# Nanobody substitutions against hydrogenase maturation protease

Target, hydrogenase maturation protease: MLKLLIFGYGNPGRGDDALGPLLIERLAQLELAGVTCLVDMQLLIEHASDLTGFDQIIFVDADISCGEPFEFSAVHAEKDSSYTSHTLTPAALLFVYLQIYQHAAPPAFLLRIRGYHFELGDTLSARAGVNLEAAIKQIQQWHLQHV

Starting nanobody, numbered sequentially along the chain: EVQLVESGGGVVQPGGSLRLSCAASGFTISRYLMYWYRQAAGIERELIASIDRNGGTEYVKSVKGRFTISRDNSENTMYLQMNSLRAEDTGLYYCAKVSFSYIIGGSGSGSFETYWGQGTLVTVSS

Structure prediction before any mutation:
Amino acid sequence: MLKLLIFGYGNPGRGDDALGPLLIERLAQLELAGVTCLVDMQLLIEHASDLTGFDQIIFVDADISCGEPFEFSAVHAEKDSSYTSHTLTPAALLFVYLQIYQHAAPPAFLLRIRGYHFELGDTLSARAGVNLEAAIKQIQQWHLQHV
Amino acid sequence: EVQLVESGGGVVQPGGSLRLSCAASGFTISRYLMYWYRQAAGIERELIASIDRNGGTEYVKSVKGRFTISRDNSENTMYLQMNSLRAEDTGLYYCAKVSFSYIIGGSGSGSFETYWGQGTLVTVSS
């Protein structure tokens, strides 16, 4: 059975930044075979160890700039050259994995769900809710194709 | 058992300052997203400040520049320094812990939950 990690992240107190965590909450209720769900507020270096033992990885976050309802694409390890304030991207985390384990992480993808309002204290916008439903369906279709 | 105990509330004049404390037990405060909320009479609780695992802070517009969230990991305590207090800052102040679940094998509850303290009352009176 294909072992799939779905890792959703975001700050639930920042309006549409809750899209990643909310997607994970919904997916867990579906009890999809071979799927492990992980949720956190952000990606951290220590998450590299959480990527081990899977055949594929899907990272999920909110994005104010992507196309509606979401964008789904492959992501590859890339060295992060920024040193001022580190927000770890999926590509940077995959690069950390490569440095630690000396081999590539499992094939990874990024599901960017279109969001609109990201101020602390905002609630999920209605439009982001529609996009969330579309993203859930995309994950279910992906899972069916890879069972 | 997870417990959050707020303290430091009181009566203060407009323009004054207070420092609230949130003593945590049953978990390590630095490993979680933590919030401060407030609740004025007759309205819903309002999230006002957050501190993440890396110490990054955020504030709602109404308190930004006046309030500072911080924590002391050695005391397992979170703080809210409130300066330039206004009448509209009156209310019950709660600290909150956000817990994220890790689920293996596709069953169980993959969720995030918010745990609350009992609150400490802040009154800004002219």

All structures and interface effects described here are computed predictions, not measurements.

Design 1. F100R/Y102L/G106A/F112N is predicted to bind far more weakly than its parent, the starting nanobody, and is dropped. In the parent's CDR3, F100 lies against target P12, V39, D40 and M41, and F112 against target P12 and P21. Making both side chains polar plausibly costs hydrophobic packing, but the variant cannot be placed reliably on the target.

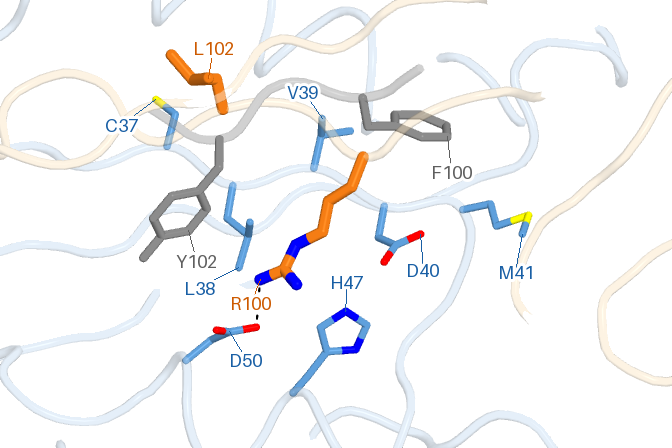
F100R and Y102L near target L38, V39, D40 and M41, with old side chains gray, new ones orange and target residues blue. Each close-up shows one of several predicted models, with close polar atoms joined by dashes; the text goes by what most predictions agree on, which may be fewer bonds.

Design 2. N54Y/F100Y/G105A leaves predicted affinity about level, so the parent stays. In CDR2, Y54 gains packing against target L44 and H86. Meanwhile Y100 loses target P12, and backbone hydrogen bonds from binder positions 105 and 106 to target T36 and V35 disappear. Gains and losses may cancel.

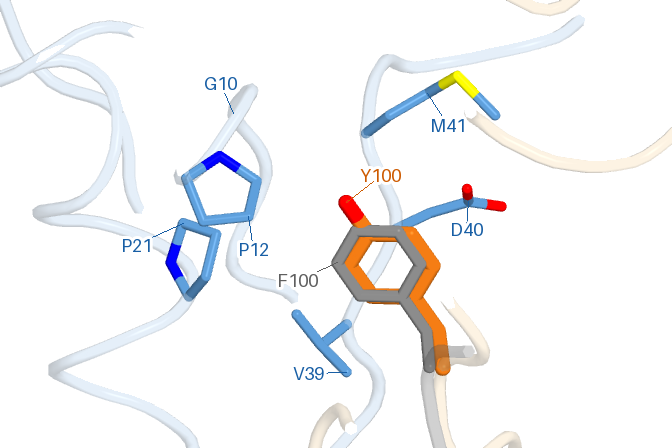
F100Y among target P12, V39, D40 and M41.

Design 3. With N54D/Y102M, the modelled interface is essentially as good as before, and neither substitution is kept. Binder D54 meets target H86, and M102 adds target T36 to the L38 contact that tyrosine makes. Binder G106 loses its backbone bond to target V35.

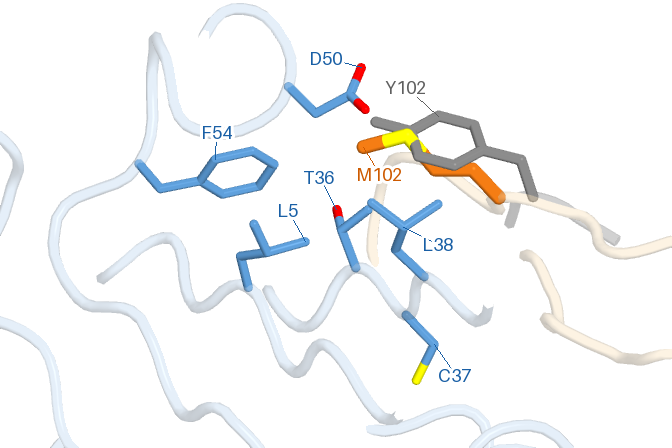
Y102M beside target T36, L38 and D50.

Design 4. Y35H/G106W decreases predicted affinity and is discarded. In CDR1, Y35 hydrogen-bonds to target N11 and the G13 backbone, whereas the shorter histidine only grazes them. Binder W106 trades a backbone bond to target V35 for packing on E31 and A33. The lost bonds are a likely cause, though neither substitution is tested alone.

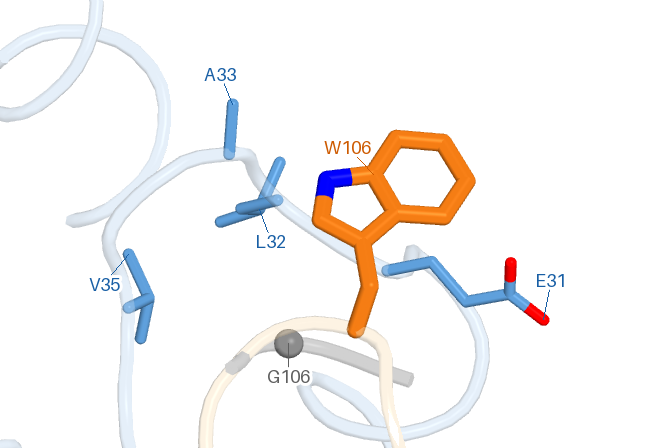
G106W near target E31, A33 and V35.

Design 5. Under L33R/D52G/G106N, the modelled interface deteriorates sharply, and the parent is retained. Binder L33 and D52 normally both rest against target M41, with L33 also touching N11. Arginine may suit that nonpolar methionine poorly, and glycine offers it no side chain, but there is no dependable model of this complex to check.

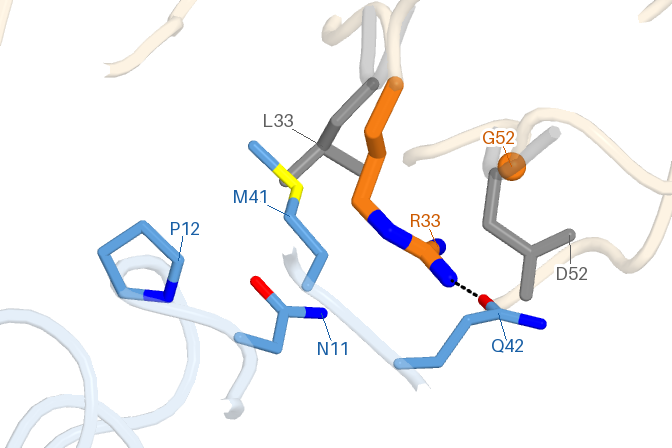
L33R and D52G near target N11 and M41.

Design 6. L33Q/R53Y/F112M brings a large decrease in predicted affinity and is set aside. It removes the charge behind binder R53's salt bridge to target D40 and alters the side chains covering target M41, P12 and P21. The new binding arrangement is uncertain, so any of these could be responsible.

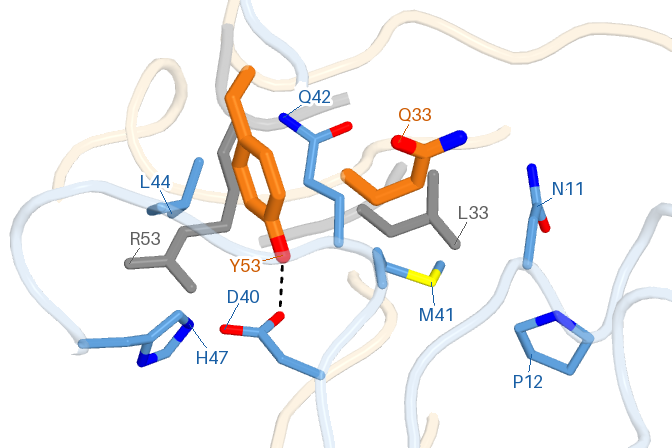
R53Y and L33Q near target N11, D40, M41 and L44.

Design 7. With Y59G/S111A, the modelled interface improves, and this design becomes the parent. Binder S111 contacts target E25, while A111 also reaches I24 and V39, nonpolar neighbours that plausibly prefer a methyl group to a hydroxyl. Binder position 59 only skims target L120 either way, leaving its contribution unclear. Elsewhere, binder I103 gains target A28, and binder G106 loses its backbone bond.

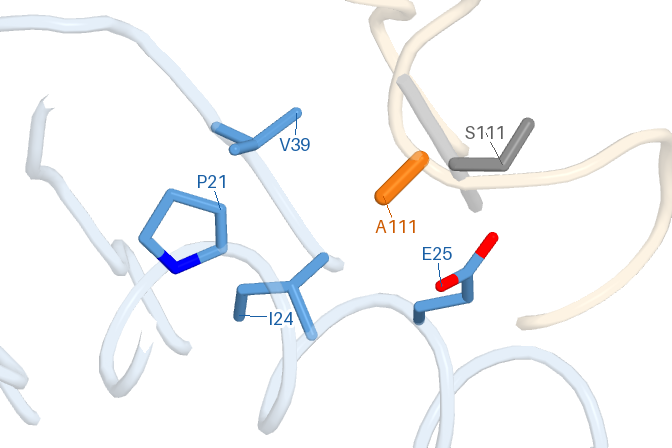
S111A among target I24, E25 and V39.

Design 8. E58V/F100L is predicted to bind much more weakly and is not carried forward. Valine cannot maintain the parent's salt bridge from E58 to target R14, and leucine offers less surface than F100 to target P12, V39, D40 and M41. Both losses could matter; the variant finds no convincing position on the target.

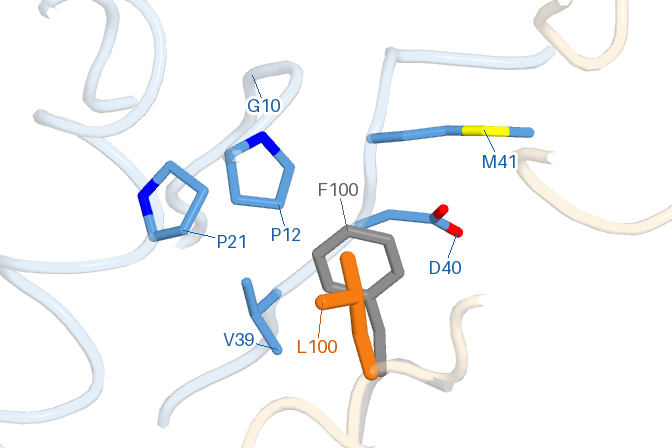
F100L among target P12, V39, D40 and M41.

Design 9. Predicted affinity hardly moves with D52E/I104L, and the parent stands. Both substitutions conserve chemistry and contacts: binder E52 still leans on target M41, and binder L104 remains at the fringe of target T36. Binder A111 loses its contact with target V39.

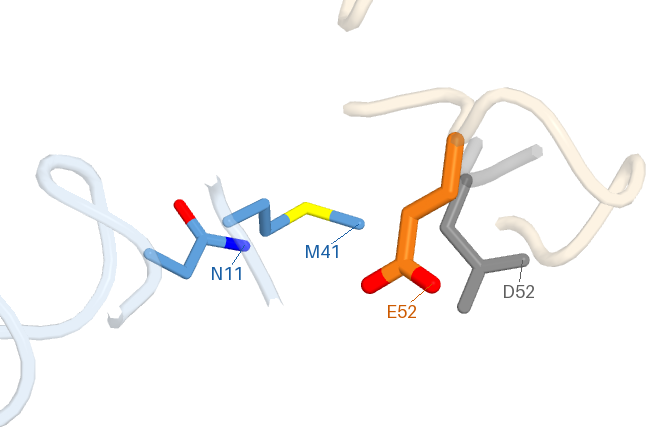
D52E beside target N11 and M41.

Design 10. S101G/Y102R/S107G is predicted to bind more tightly, and all three substitutions join the parent. Binder R102 preserves the packing on target L38 and adds a salt bridge to D50. Arginine suits such a site, having a hydrocarbon stem and a charged tip. It is the most evident explanation, although the two glycines, which make only glancing contacts, may help by changing the loop's flexibility.

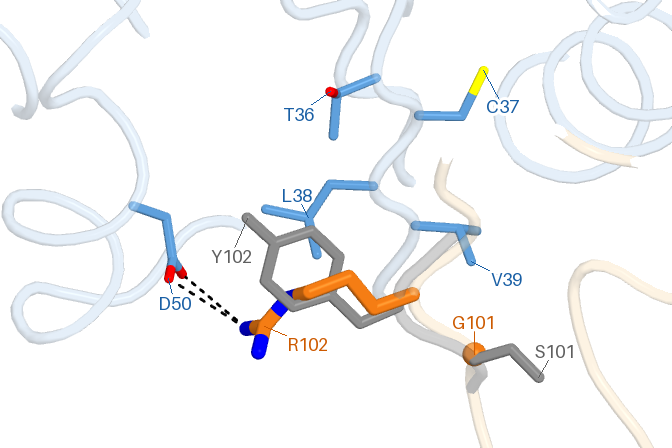
Y102R and S101G near target L38, V39 and D50.

Design 11. N54D/F112L makes no appreciable difference to predicted affinity and is not adopted. Binder F112 covers target P12, P21 and L22; the smaller L112 keeps P12 and picks up E25. Binder D54 settles against target H86, while binder A111 loses target I24 and E25. A ring at position 112 therefore seems dispensable.

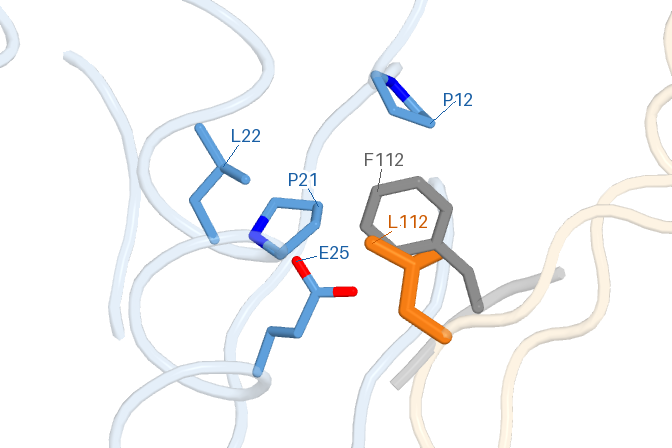
F112L among target P12, P21, L22 and E25.

Design 12. Predicted affinity decreases steeply with S50R/E58D/G110L/A111R, leaving the parent in place. Binder S50 sits against target L120 and binder A111 against target I24, E25 and V39, where arginines may not fit. Shortening binder E58 could also strain its salt bridge to target R14. The model is too uncertain to separate these possibilities.

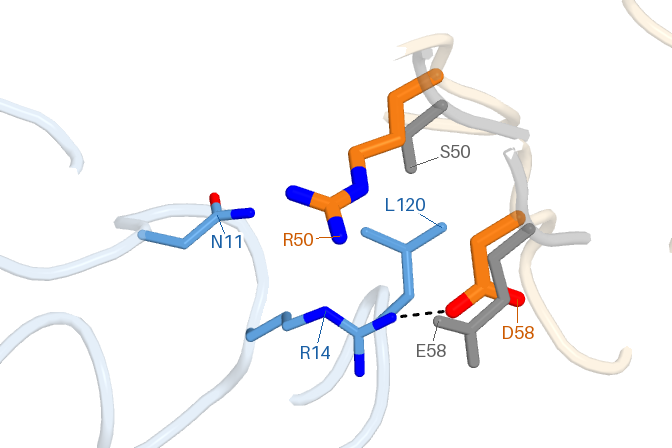
E58D and S50R near target R14 and L120.

Design 13. L33K/I103L/G107K makes the modelled interface deteriorate severely and is rejected. In the parent, L33 contacts target M41, and I103 touches target A28 while pairing with the C37 backbone. No trustworthy new contacts emerge. Lysine, arginine and glutamine at binder position 33 all accompany large losses, suggesting a need for a nonpolar residue, though each comes with other substitutions.

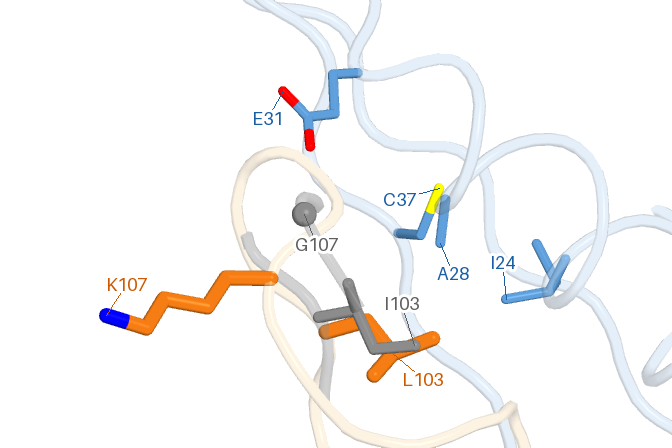
I103L and G107K near target A28, E31 and C37.

Design 14. F100M/G106R/G110N is predicted to bind more weakly, so the parent is unchanged. Binder M100 reaches the same target residues as phenylalanine, R106 finds no lasting partner, and N110 only brushes target E25. These contacts do not explain the result. A flat ring may pack better at 100, or the loop may depend on glycine at 106 in this parent.

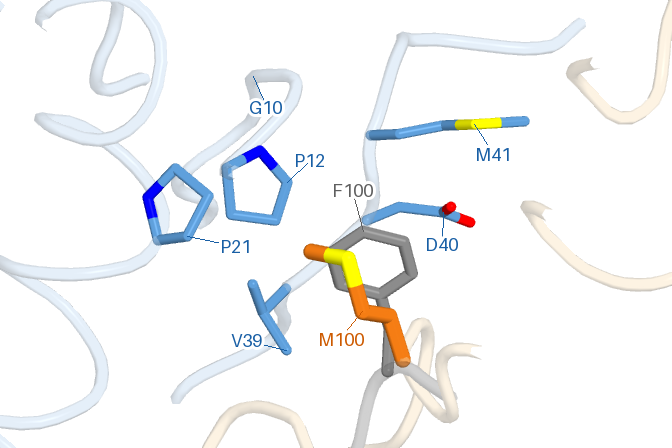
F100M among target P12, V39, D40 and M41.

Design 15. With L33I/R53E, the modelled interface deteriorates, and the pair is dropped. Binder I33 still meets target M41, but E53 puts a negative charge next to target D40, where arginine forms a salt bridge. Repulsion is the likeliest cause. Binder Y35 also loses its bond to target G13, although binder G107 gains a backbone bond to target A28.

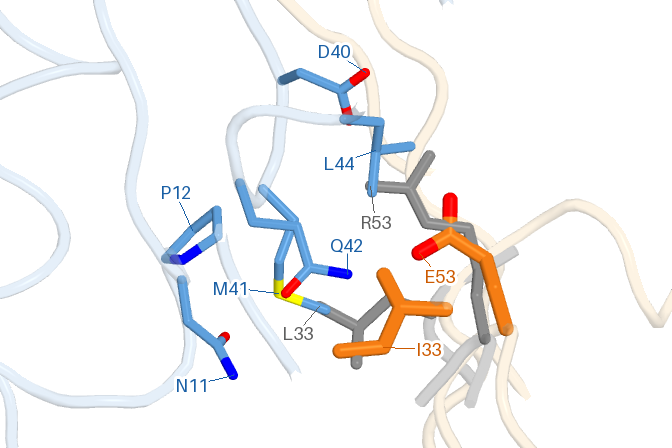
R53E and L33I near target D40 and M41.

Design 16. Y35F/G101L/I103V/G110L is predicted to bind about as tightly as the parent, which is kept. Binder F35 gives up the tyrosine's hydrogen bonds but lies against target G13, while binder V103 loses target A28 and the backbone bond to C37. Compared with design 4, this hints that a large ring at 35 can partly make up for the missing bonds.

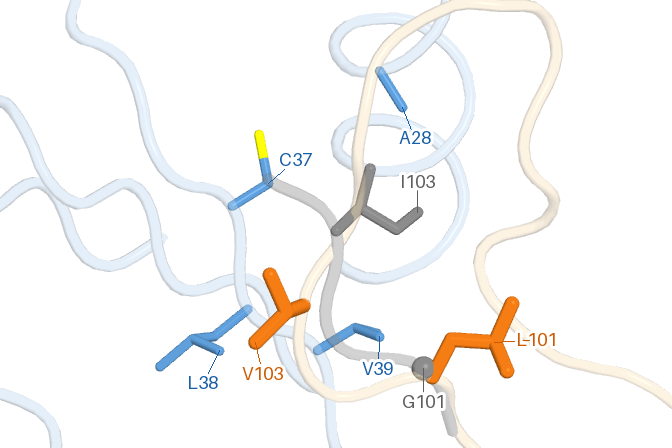
I103V and G101L near target A28, C37 and V39.

Design 17. G56D/I104D/G110P/F112L increases predicted affinity and becomes the parent. Binder D104 hydrogen-bonds to target T36, a polar residue that isoleucine scarcely reaches. Binder L112 contacts target P12 and E25, and binder A111 loses packing, much as in the neutral design 11. The new bond is thus a plausible source of the gain, though D56 and P110, neither in stable contact with the target, could act indirectly.

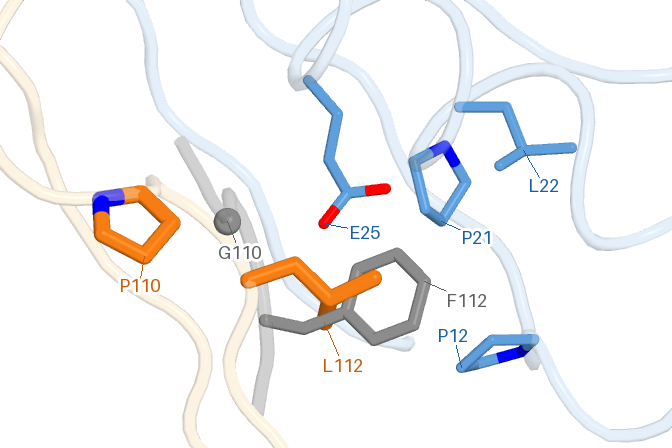
F112L and G110P near target P12, P21 and E25.

Design 18. N54Y/R102F/L112R is predicted to bind far more weakly and is discarded. Binder Y54 gains packing on target Q42, L44 and H86, and binder R112 forms a salt bridge to target E25, so the contacts explain the loss poorly. Possible costs include an uncharged F102 against target D50, a charged R112 against target P12, and binder E58 approaching the like-charged target E119.

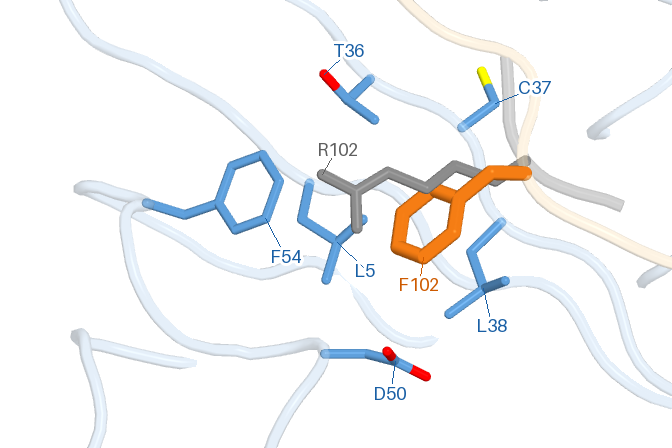
R102F beside target T36, L38 and D50.

The best design overall is design 17, which carries G56D/Y59G/S101G/Y102R/I104D/S107G/G110P/S111A/F112L. It is predicted to bind far more tightly than the starting nanobody, with moderate confidence in the modelled interface.

Final sequence: EVQLVESGGGVVQPGGSLRLSCAASGFTISRYLMYWYRQAAGIERELIASIDRNGDTEGVKSVKGRFTISRDNSENTMYLQMNSLRAEDTGLYYCAKVSFGRIDGGGGSPALETYWGQGTLVTVSS

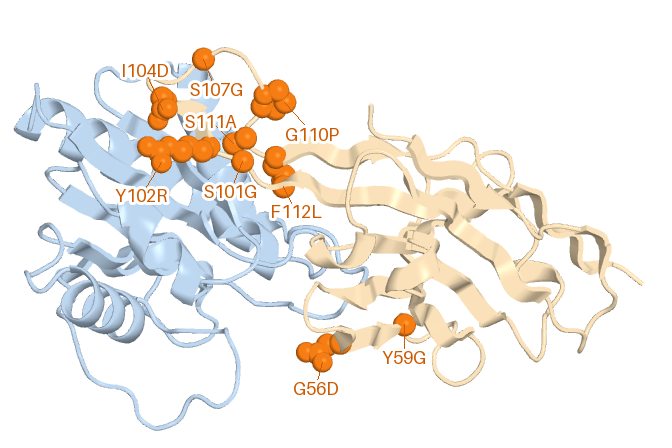
The final complex, with the target pale blue, the binder pale orange and side chains that differ from the start as orange spheres.

The predictions favor a CDR3 that runs along the target's strand, with binder G101, I103 and G105 bonding to the backbones of target V39, C37 and V35. Along this stretch they favor aspartate at 104 to bond with target T36, and arginine at 102 to lie over T36 and L38, although its salt bridge to D50 is absent from the final model. Nonpolar packing around target M41 and P12 comes from binder L33, F100 and a leucine or phenylalanine at 112. Binder Y35 supplies a ring and hydrogen bonds at target N11 and G13, while binder E58 pairs with target R14 and joins L47, S50 and V60 around target L120.

The predictions argue against polar or charged residues at binder positions 33 and 112, loss of the ring at 100, a negative charge at 53, replacement of E58, and arginine at 50 or 111. Each of these preferences is inferred from substitutions made in combination.